# Reading a minibinder's interface with a LysM domain-containing protein

The surface this binder covers on its target, a LysM domain-containing protein from Eubacteriales, combines tryptophan-bearing helices with neighboring loops and a scattering of charged side chains. The binder, 70 residues long, lays its second and third helices across it.

Target sequence: MGIKKAKLVIEDVPEPLEVMFNPESYNLSFSAAYSEKKVVGLDGPVSQYIAGDSQTLDMTLYFDTYKPPTLASPQEGGTDVTKLTRKLAALVFIKGSLHRPPKVTFEWGGLNFSGVVTNVKQTCTMFLADGMPVRAKVDMTFKSVLDVKTSKLISPFESPDRTKVRIIREGESLWNYAWEEYGDPEQWRAIASANGIMNPLDIEPGQKITLPAL

Starting binder: SVEETIRELEQMSLQELLVAFFELDEDMSEVSRELRRVGMENPALRERMRELLRIMSSLVAIYRRKKRQQ

This is the structural model for those sequences.
């Protein structure tokens, strides 16, 4: 029997970062955001419900690289735990090739939370005699990314996918999928091209279509 | 109204439906551009887009039905 390990899937990093220990708990927070918007012709701003729900995921991850003494190796030892924790700390910074912090997806069991890391606090809690840290905890905060063109919130319990497959339903057209997926009905042309559809009016309910990443 | 527009589409030939399709596609593009300019959450423009999407979906269904009848 194997315990399924949580992992971090990091944008432009090919290998997921597996946690050393699964978190003991995590907190999902949901909130609605409102903004004031100036409308031309009105005397002042109006409050508009953004409907962009702000989801926050908080957790603590533990790292332990300590090697206790054994009969064959009587001195305690270990490796520098910060070599592991610095990979997490780096996620809050702008990545030069992206010009923003990378998108990070936390995957564990049924949870699939996509966002950016907005806060990292490292606490080193155990040291070898020479001062090398061998035990640490990392408190992390992720903030959801509303990366849909339609402003709809993606559920954290669904698997994210850059390329999607849809089955055309009765009463739907390529424009519906373009609007829902990209927030731009003009992208129906990209859908048609990706699927070899020559006439977008000649589609059938039940037809499988690919929604390309843009 | 949306319902009146759909009733008009039912009376069109396949060629007229193609013309209506191009006009409707342009209308949706204009609404999309305006949404990007003033804010994607503008309620009046989002309702207009919803209406246009209903009309386009109906157009596609009507076109398909009439083409099968040939």
């Amino acid at each position: 029997m194997g315990i399924k390990k949580a992992k971090l899937v990091i944008e432009d990093v090919p290998e997921p970062l597996e946690v050393m220990f699964n978190p003991e708990s995590y907190n999902l927070s949901f909130s609605a955001a409102y903004s004031e918007k100036k409308v031309v012709g009105l005397d002042g701003p109006v409050s508009q419900y953004i409907a962009g729900d702000s989801q926050t995921l908080d957790m603590t991850l533990y790292f332990d690289t300590y090697k206790p003494p054994t009969l064959a190796s009587p001195q305690e030892g270990g490796t520098d735990v910060t070599k592991l924790t610095r990979k997490l700390a780096a996620l809050v910074f702008i990545k030069g090739s992206l010009h923003r912090p990378p998108k990070v997806t936390f995957e564990w069991g049924g949870l699939n939370f996509s966002g950016v890391v907005t806060n990292v606090k490292q606490t080193c809690t155990m040291f070898l005699a020479d001062g090398m840290p061998v035990r640490a905890k990392v408190d992390m905060t992720f903030k959801s990314v509303l990366d849909v063109k339609t402003s709809k919130l993606i559920s954290p319990f669904e698997s994210p996918d850059r390329t999607k497959v849809r089955i055309i339903r009765e009463g739907e057209s390529l424009w519906n999928y373009a609007w829902e997926e990209y927030g731009d009905p003009e992208q129906w042309r990209a859908i048609a091209s990706a699927n070899g559809i020559m006439n977008p009016l000649d589609i059938e309910p039940g037809q499988k279509i690919t929604l390309p990443a843009l | 109204s949306v319902e009146e527009t759909i009733r008009e589409l039912e009376q069109m030939s396949l060629q007229e439906l193609l013309v209506a399709f191009f006009e409707l596609d342009e209308d949706m593009s204009e609404v999309s551009r305006e949404l990007r300019r003033v804010g994607m959450e503008n309620p009046a423009l989002r309702e207009r887009m919803r209406e246009l999407l209903r009309i386009m979906s109906s157009l596609v269904a009507i076109y398909r039905r009439k083409k099968r009848q040939q």

All structures here are computed, so every effect on binding is a prediction rather than a measurement. Each round mutates the baseline, meaning the best design so far. Residues numbered above 100 belong to the target, and the rest are the binder's unless stated otherwise.

1. The first round makes Met28→Glu, Met40→Gln and Leu53→Lys. Met28 rests on the target's Trp175 and Pro185, loop residue Met40 on Trp179, and Leu53 on Trp175, Asn176 and Trp179. The variant ranks lower than the start. It has no reliable modeled pose, so its contacts are unknown, but putting polar and charged groups against the tryptophans probably sacrifices hydrophobic packing.

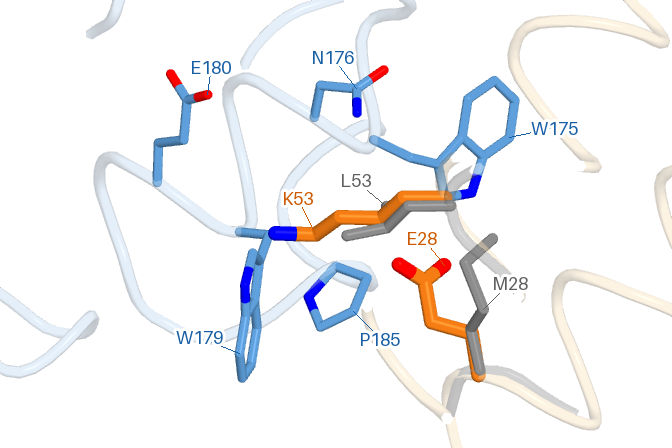
Leu53→Lys and Met28→Glu are overlaid on the earlier pose near Trp175, Trp179 and Pro185, with old side chains gray, new ones orange and target residues blue. Only one of the repeated predictions is pictured each time, with dashes for its possible hydrogen bonds; the text counts only contacts that most of the models share.

2. Ser29→Phe replaces a helix 2 serine that hydrogen-bonds to the target's Glu186, and Glu41→Met changes a loop residue with no steady partner. The pair is predicted to be deleterious. Again the binder cannot be placed with confidence. Phenylalanine cannot supply the serine's hydrogen bond, which may contribute.

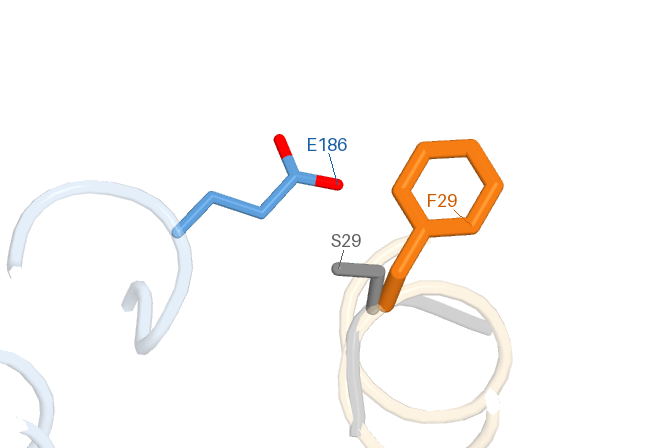
Ser29→Phe is shown beside the target's Glu186, using the earlier pose.

3. Phe21→Met and Leu53→Phe alter helices 2 and 3, respectively. Phe21 lies against the target's Trp175, Trp188, Pro200 and Leu201, and Leu53 against Trp175, Asn176 and Trp179. This design ranks far higher and becomes the baseline. Met21 keeps its predecessor's partners except Trp188, while Phe53 keeps all of leucine's. The binder shifts, bringing Asp25 to pack against Trp175 and breaking Ser57's hydrogen bond to Asn176. Flexible methionine may let helix 2 settle more comfortably, though neither mutation can be credited alone.

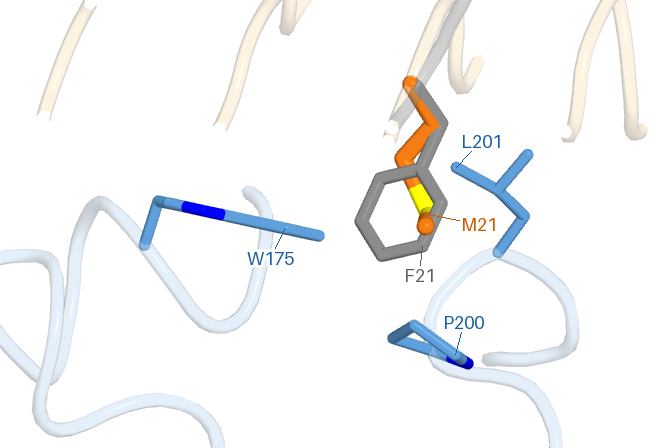
Phe21→Met appears with the target's Trp175, Pro200 and Leu201.

4. Both Ser57→Gly and Arg68→Lys fall in helix 3. Ser57 hydrogen-bonds to the backbone of the target's Gly171, whereas Arg68 has no lasting contact. The combination is predicted to be beneficial, and both mutations carry forward. Gly57 only grazes Gly171, Lys68 brushes Glu204, and Val60 now reaches Ile203. Removing the serine side chain might let the helix approach more closely, but the lysine could also matter.

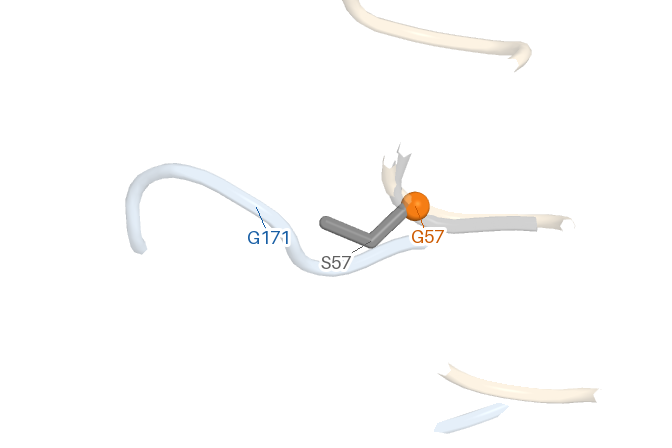
Ser57→Gly is drawn next to the target's Gly171.

5. Next come Asp25→Ile and Met28→Val, in helix 2. Asp25 packs against and hydrogen-bonds to the target's Trp175 and Trp188, and forms a salt bridge with Arg189. Met28 touches Trp175 and Pro185. The result ranks far below the baseline. Ile25 retains only Trp175 and Val28 only Pro185, while Met21 slips off Pro200. A likely cost is the lost carboxylate, which can accept hydrogen bonds from tryptophan ring NH groups while balancing arginine's charge.

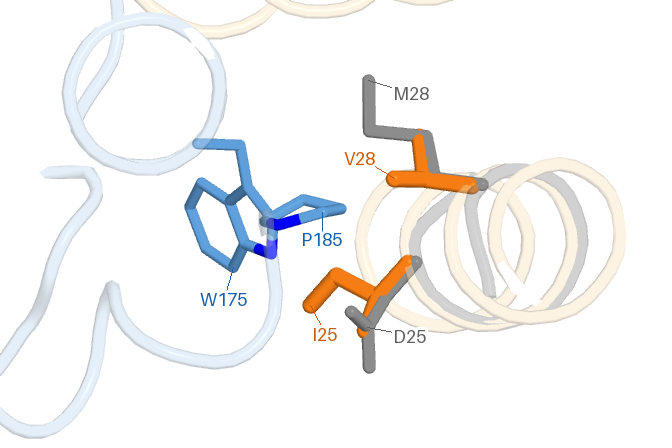
Asp25→Ile and Met28→Val are shown with the target's Trp175 and Pro185.

6. Val19→Lys and Asp25→Lys add positive charge to helix 2. Val19 has no steady target contact, and Asp25 engages Trp175, Trp188 and Arg189. The predicted effect is deleterious. Lys19 finds no partner. Lys25 still lies along the tryptophans but loses the hydrogen bonds, and its charge sits near Arg189, probably turning attraction into repulsion.

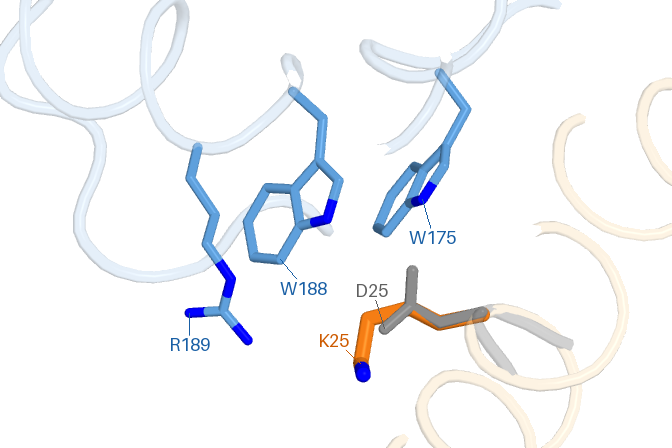
Asp25→Lys is pictured among the target's Trp175, Trp188 and Arg189.

7. This round enlarges small residues with Ser32→Leu and Gly57→Asn. Ser32 sits against the target's Pro185, and Gly57 skims Gly171. The variant ranks lower. Leu32 meets Trp179 and Asp184, and Asn57 hydrogen-bonds to Ser173, Asn176 and the Gly171 backbone, but Met40 loses Trp179 as the binder moves. The added contacts do not explain the decline, although new hydrogen bonds need not repay the cost of stripping water from polar groups.

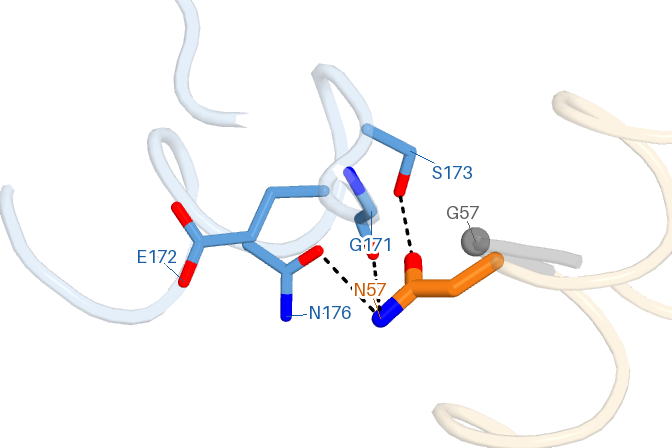
Gly57→Asn appears alongside the target's Gly171, Glu172, Ser173 and Asn176.

8. Leu18→Tyr changes a helix 2 residue touching the target's Leu201, while Asp25→Pro changes the partner of Trp175, Trp188 and Arg189. Together they are predicted to be strongly deleterious. Tyr18 lies against Asn199 instead, and Pro25 touches only Trp175. The aspartate's polar network is gone, and proline, lacking a backbone NH, may also distort the helix.

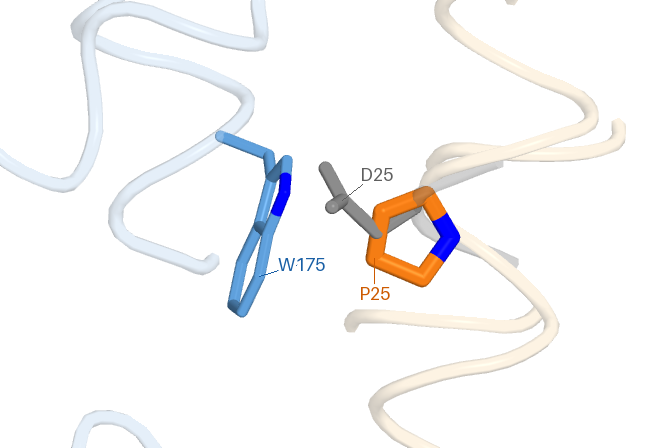
Asp25→Pro is drawn with the target's Trp175.

9. Phe22→Val is paired with Leu59→Trp. Phe22, in helix 2, makes glancing contact with the target's Arg189, and Leu59, in helix 3, leans on Leu201. This design ranks lower than the baseline. Val22 has no steady contact, and Trp59 still meets Leu201 in a shifted pose. The bulkier ring may fit less well, but the contacts offer no clear cause.

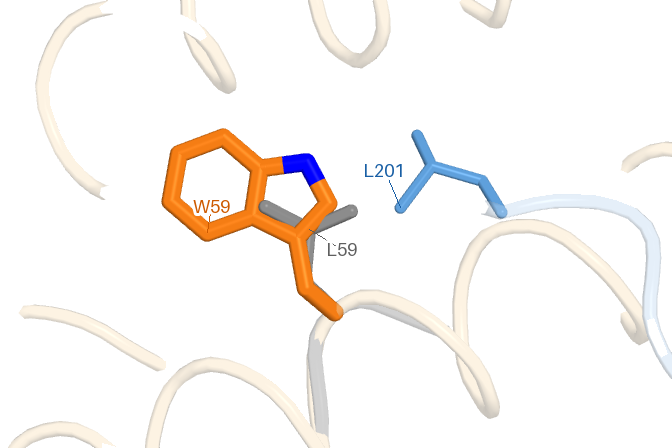
Leu59→Trp is shown beside the target's Leu201.

10. The mutations here are Leu18→Asn and Glu26→Arg. Leu18 touches the target's Leu201, while Glu26 has no regular partner. The change is predicted to be about neutral, so the baseline stays. Asn18 hydrogen-bonds to Asn199, Arg26 remains unengaged, and Tyr63 and Lys67 gain packing against Asp202. These gains may roughly offset the lost hydrophobic contact.

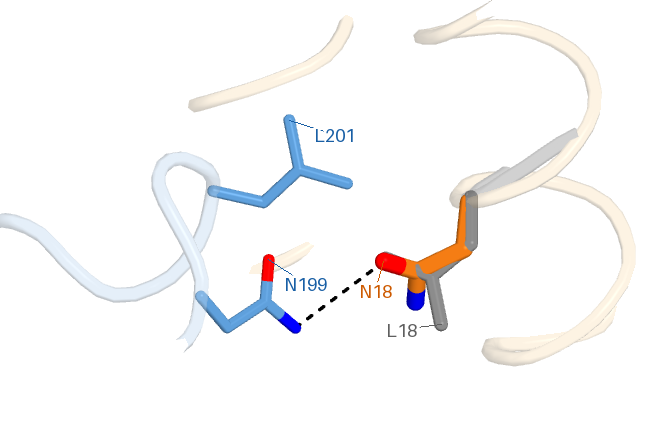
Leu18→Asn appears with the target's Asn199 and Leu201.

11. Phe22→Leu, Ser29→His and Met56→Ser arrive together. Phe22 brushes the target's Arg189, Ser29 hydrogen-bonds to Glu186, and Met56 covers Trp175 from helix 3. The variant ranks lower. Leu22 has no steady partner, His29 touches Glu186 without the hydrogen bond, and Ser56 leaves Trp175 to bond with Ser173. Uncovering the tryptophan and losing the Glu186 bond are both plausible costs.

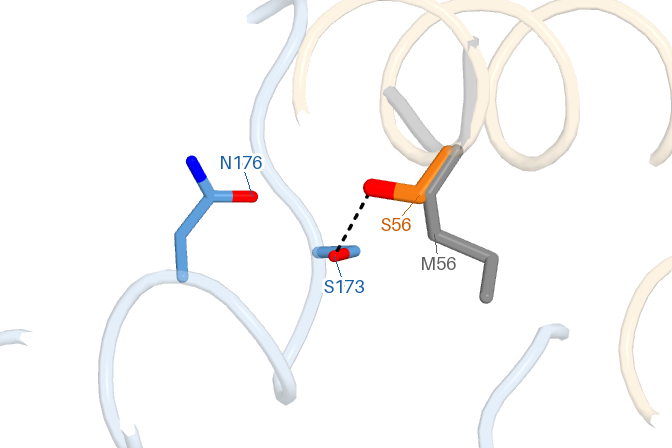
Met56→Ser is pictured near the target's Ser173 and Asn176.

12. This round combines Met21→Gln, Phe22→Met and Val60→Thr. Met21 nestles against the target's Trp175, Pro200 and Leu201, Phe22 grazes Arg189, and Val60 contacts Leu201 and Ile203. The set is predicted to be deleterious. Gln21 loses Pro200, Met22 makes no lasting contact, and Thr60 keeps valine's partners. Glutamine and threonine roughly preserve size, so their polarity may be what suits this greasy patch poorly.

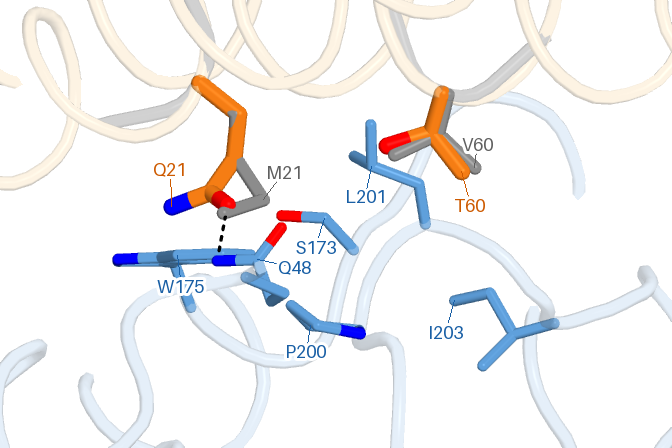
Met21→Gln and Val60→Thr are shown with target residues including Trp175, Pro200, Leu201 and Ile203.

13. Asp25→Glu lengthens a side chain, and Phe53→Tyr adds a hydroxyl. Asp25 bonds to the target's Trp175, Trp188 and Arg189, while Phe53 lies on Trp175, Asn176 and Trp179. The design ranks far lower. Glu25 keeps its bonds to Trp188 and Arg189 but loses the hydrogen bond to Trp175. Tyr53 gains a hydrogen bond to Trp179 yet stops touching Trp175. Both mutations loosen contact with the same tryptophan, suggesting that precise geometry there matters.

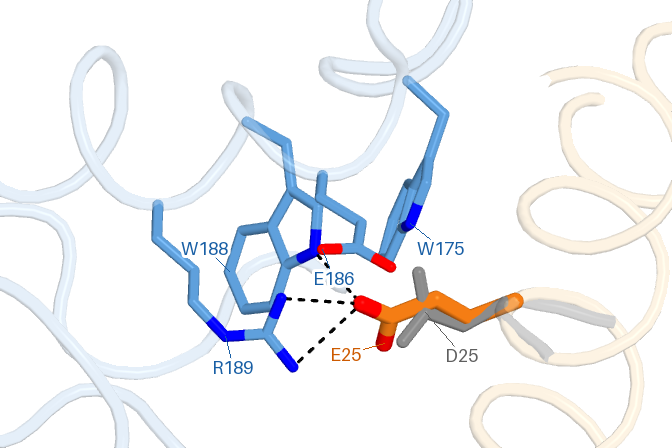
Asp25→Glu is drawn among the target's Trp175, Glu186, Trp188 and Arg189.

14. Val19→Ala and Arg36→Lys in helix 2 accompany Phe53→Leu, which restores the starting residue. Val19 has no steady partner, Arg36 now only skims the target's Asp184 and Glu186, and Phe53 contacts Trp175, Asn176 and Trp179. Predicted to be beneficial, the set becomes the new baseline. Lys36 forms a salt bridge with Asp184 and hydrogen-bonds to the backbone of the target's Pro69. Leu53 keeps the same partners, and Ala19 stays unengaged. Lysine's polar contacts are a plausible explanation, though its effect is not isolated.

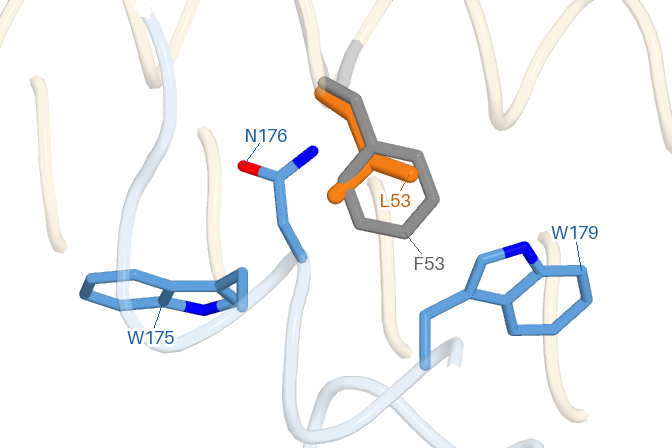
Phe53→Leu appears against the target's Trp175, Asn176 and Trp179.

15. Asp25→Pro is now combined with Leu53→Phe. In this baseline, Asp25 pairs with the target's Arg135 as well as Arg189, Trp175 and Trp188, and Leu53 touches Trp175, Asn176 and Trp179. The variant ranks far lower. Phe53 preserves those partners, but Pro25 keeps only Trp175, and Lys36 loses its bridge to Asp184. Because earlier baselines accommodated Phe53, proline is the likelier cause.

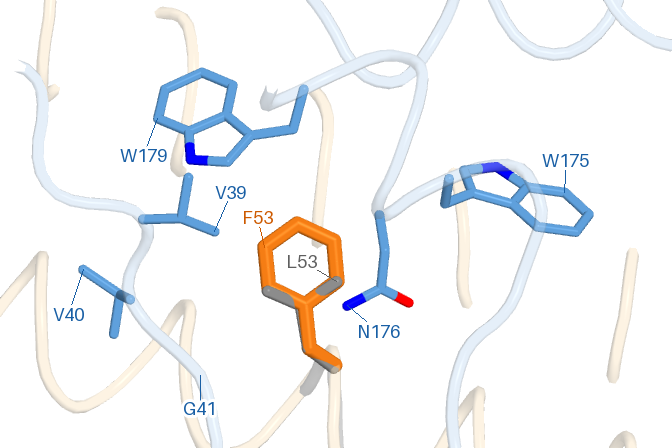
Leu53→Phe is shown with the target's Trp175, Asn176 and Trp179 and its Val39 to Gly41 stretch.

16. Met56→Asn and Tyr63→Phe both alter helix 3. Met56 rests on the target's Trp175, while Tyr63 hydrogen-bonds to Asn199 and lies against Leu201. The predicted effect is strongly deleterious. Asn56 still touches Trp175 and adds a bond to Ser173, whereas Phe63 keeps Leu201 but cannot bond to Asn199. The missing hydroxyl, a more polar neighbor for Trp175, or both could be responsible.

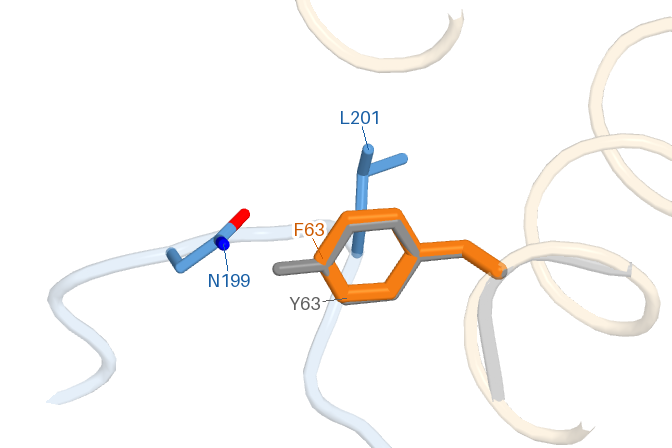
Tyr63→Phe is pictured beside the target's Asn199 and Leu201.

17. Met21→Ile and Leu53→Tyr change residues that share the target's Trp175. Met21 also meets Pro200 and Leu201, and Leu53 meets Asn176 and Trp179. The pair ranks far below the baseline. No dependable pose emerges, so any explanation is tentative: branched isoleucine may fit less readily than methionine, and tyrosine at 53 also featured in the large drop of round 13.

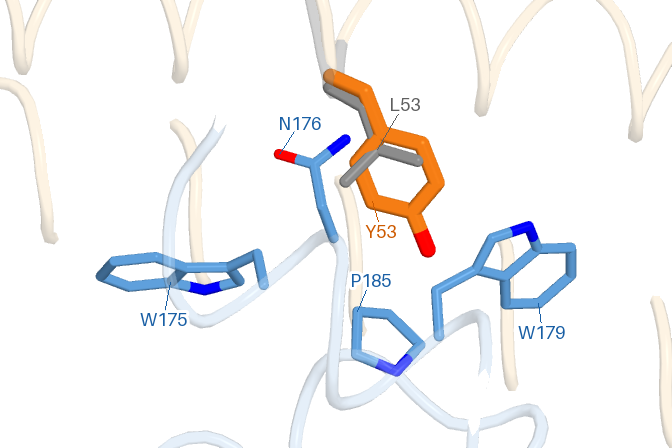
Leu53→Tyr is overlaid on the earlier pose near the target's Trp175, Asn176, Trp179 and Pro185.

The best design overall is the baseline from round 14, which ranks far higher than the start and has a confidently modeled interface. It carries Val19→Ala, Phe21→Met, Arg36→Lys, Ser57→Gly and Arg68→Lys, with position 53 back at leucine.

Final binder: SVEETIRELEQMSLQELLAAMFELDEDMSEVSRELKRVGMENPALRERMRELLRIMGSLVAIYRRKKKQQ

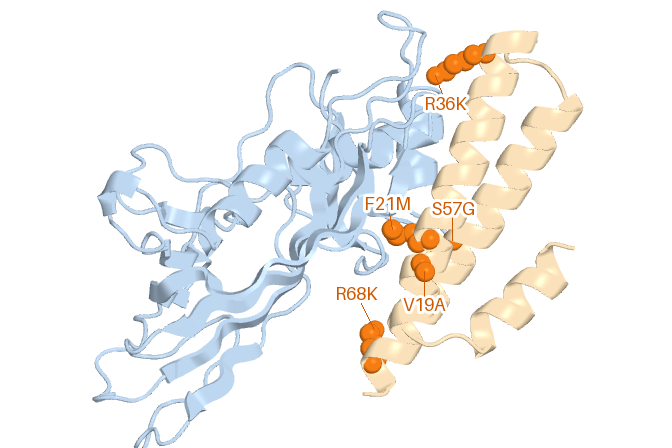
The whole final complex shows the target in pale blue and the binder in pale orange, with side chains that differ from the start as orange spheres.

What does this target want? Mutations always came in groups, so the lessons for single positions are inferences. Most consistently, the predictions favor aspartate at binder position 25, hydrogen-bonded to Trp175 and Trp188 and paired with Arg135 and Arg189. Every variant replacing it ranks lower, even the one with glutamate.

Around that anchor, they favor nonpolar side chains: Met21, Met28, Met40, Leu53 and Met56 over the target's tryptophans, and Leu59 and Val60 against Leu201. Phenylalanine also appears acceptable at 53, and small residues are favored at 32 and 57. The preferred polar contacts pair Ser29 with the target's Glu186, Lys36 with Asp184, and Tyr63 with Asn199.

The predictions argue against proline or positive charge at 25, tyrosine at 53, bulky rings at 29, and polar replacements in the hydrophobic patch, even those that add a hydrogen bond.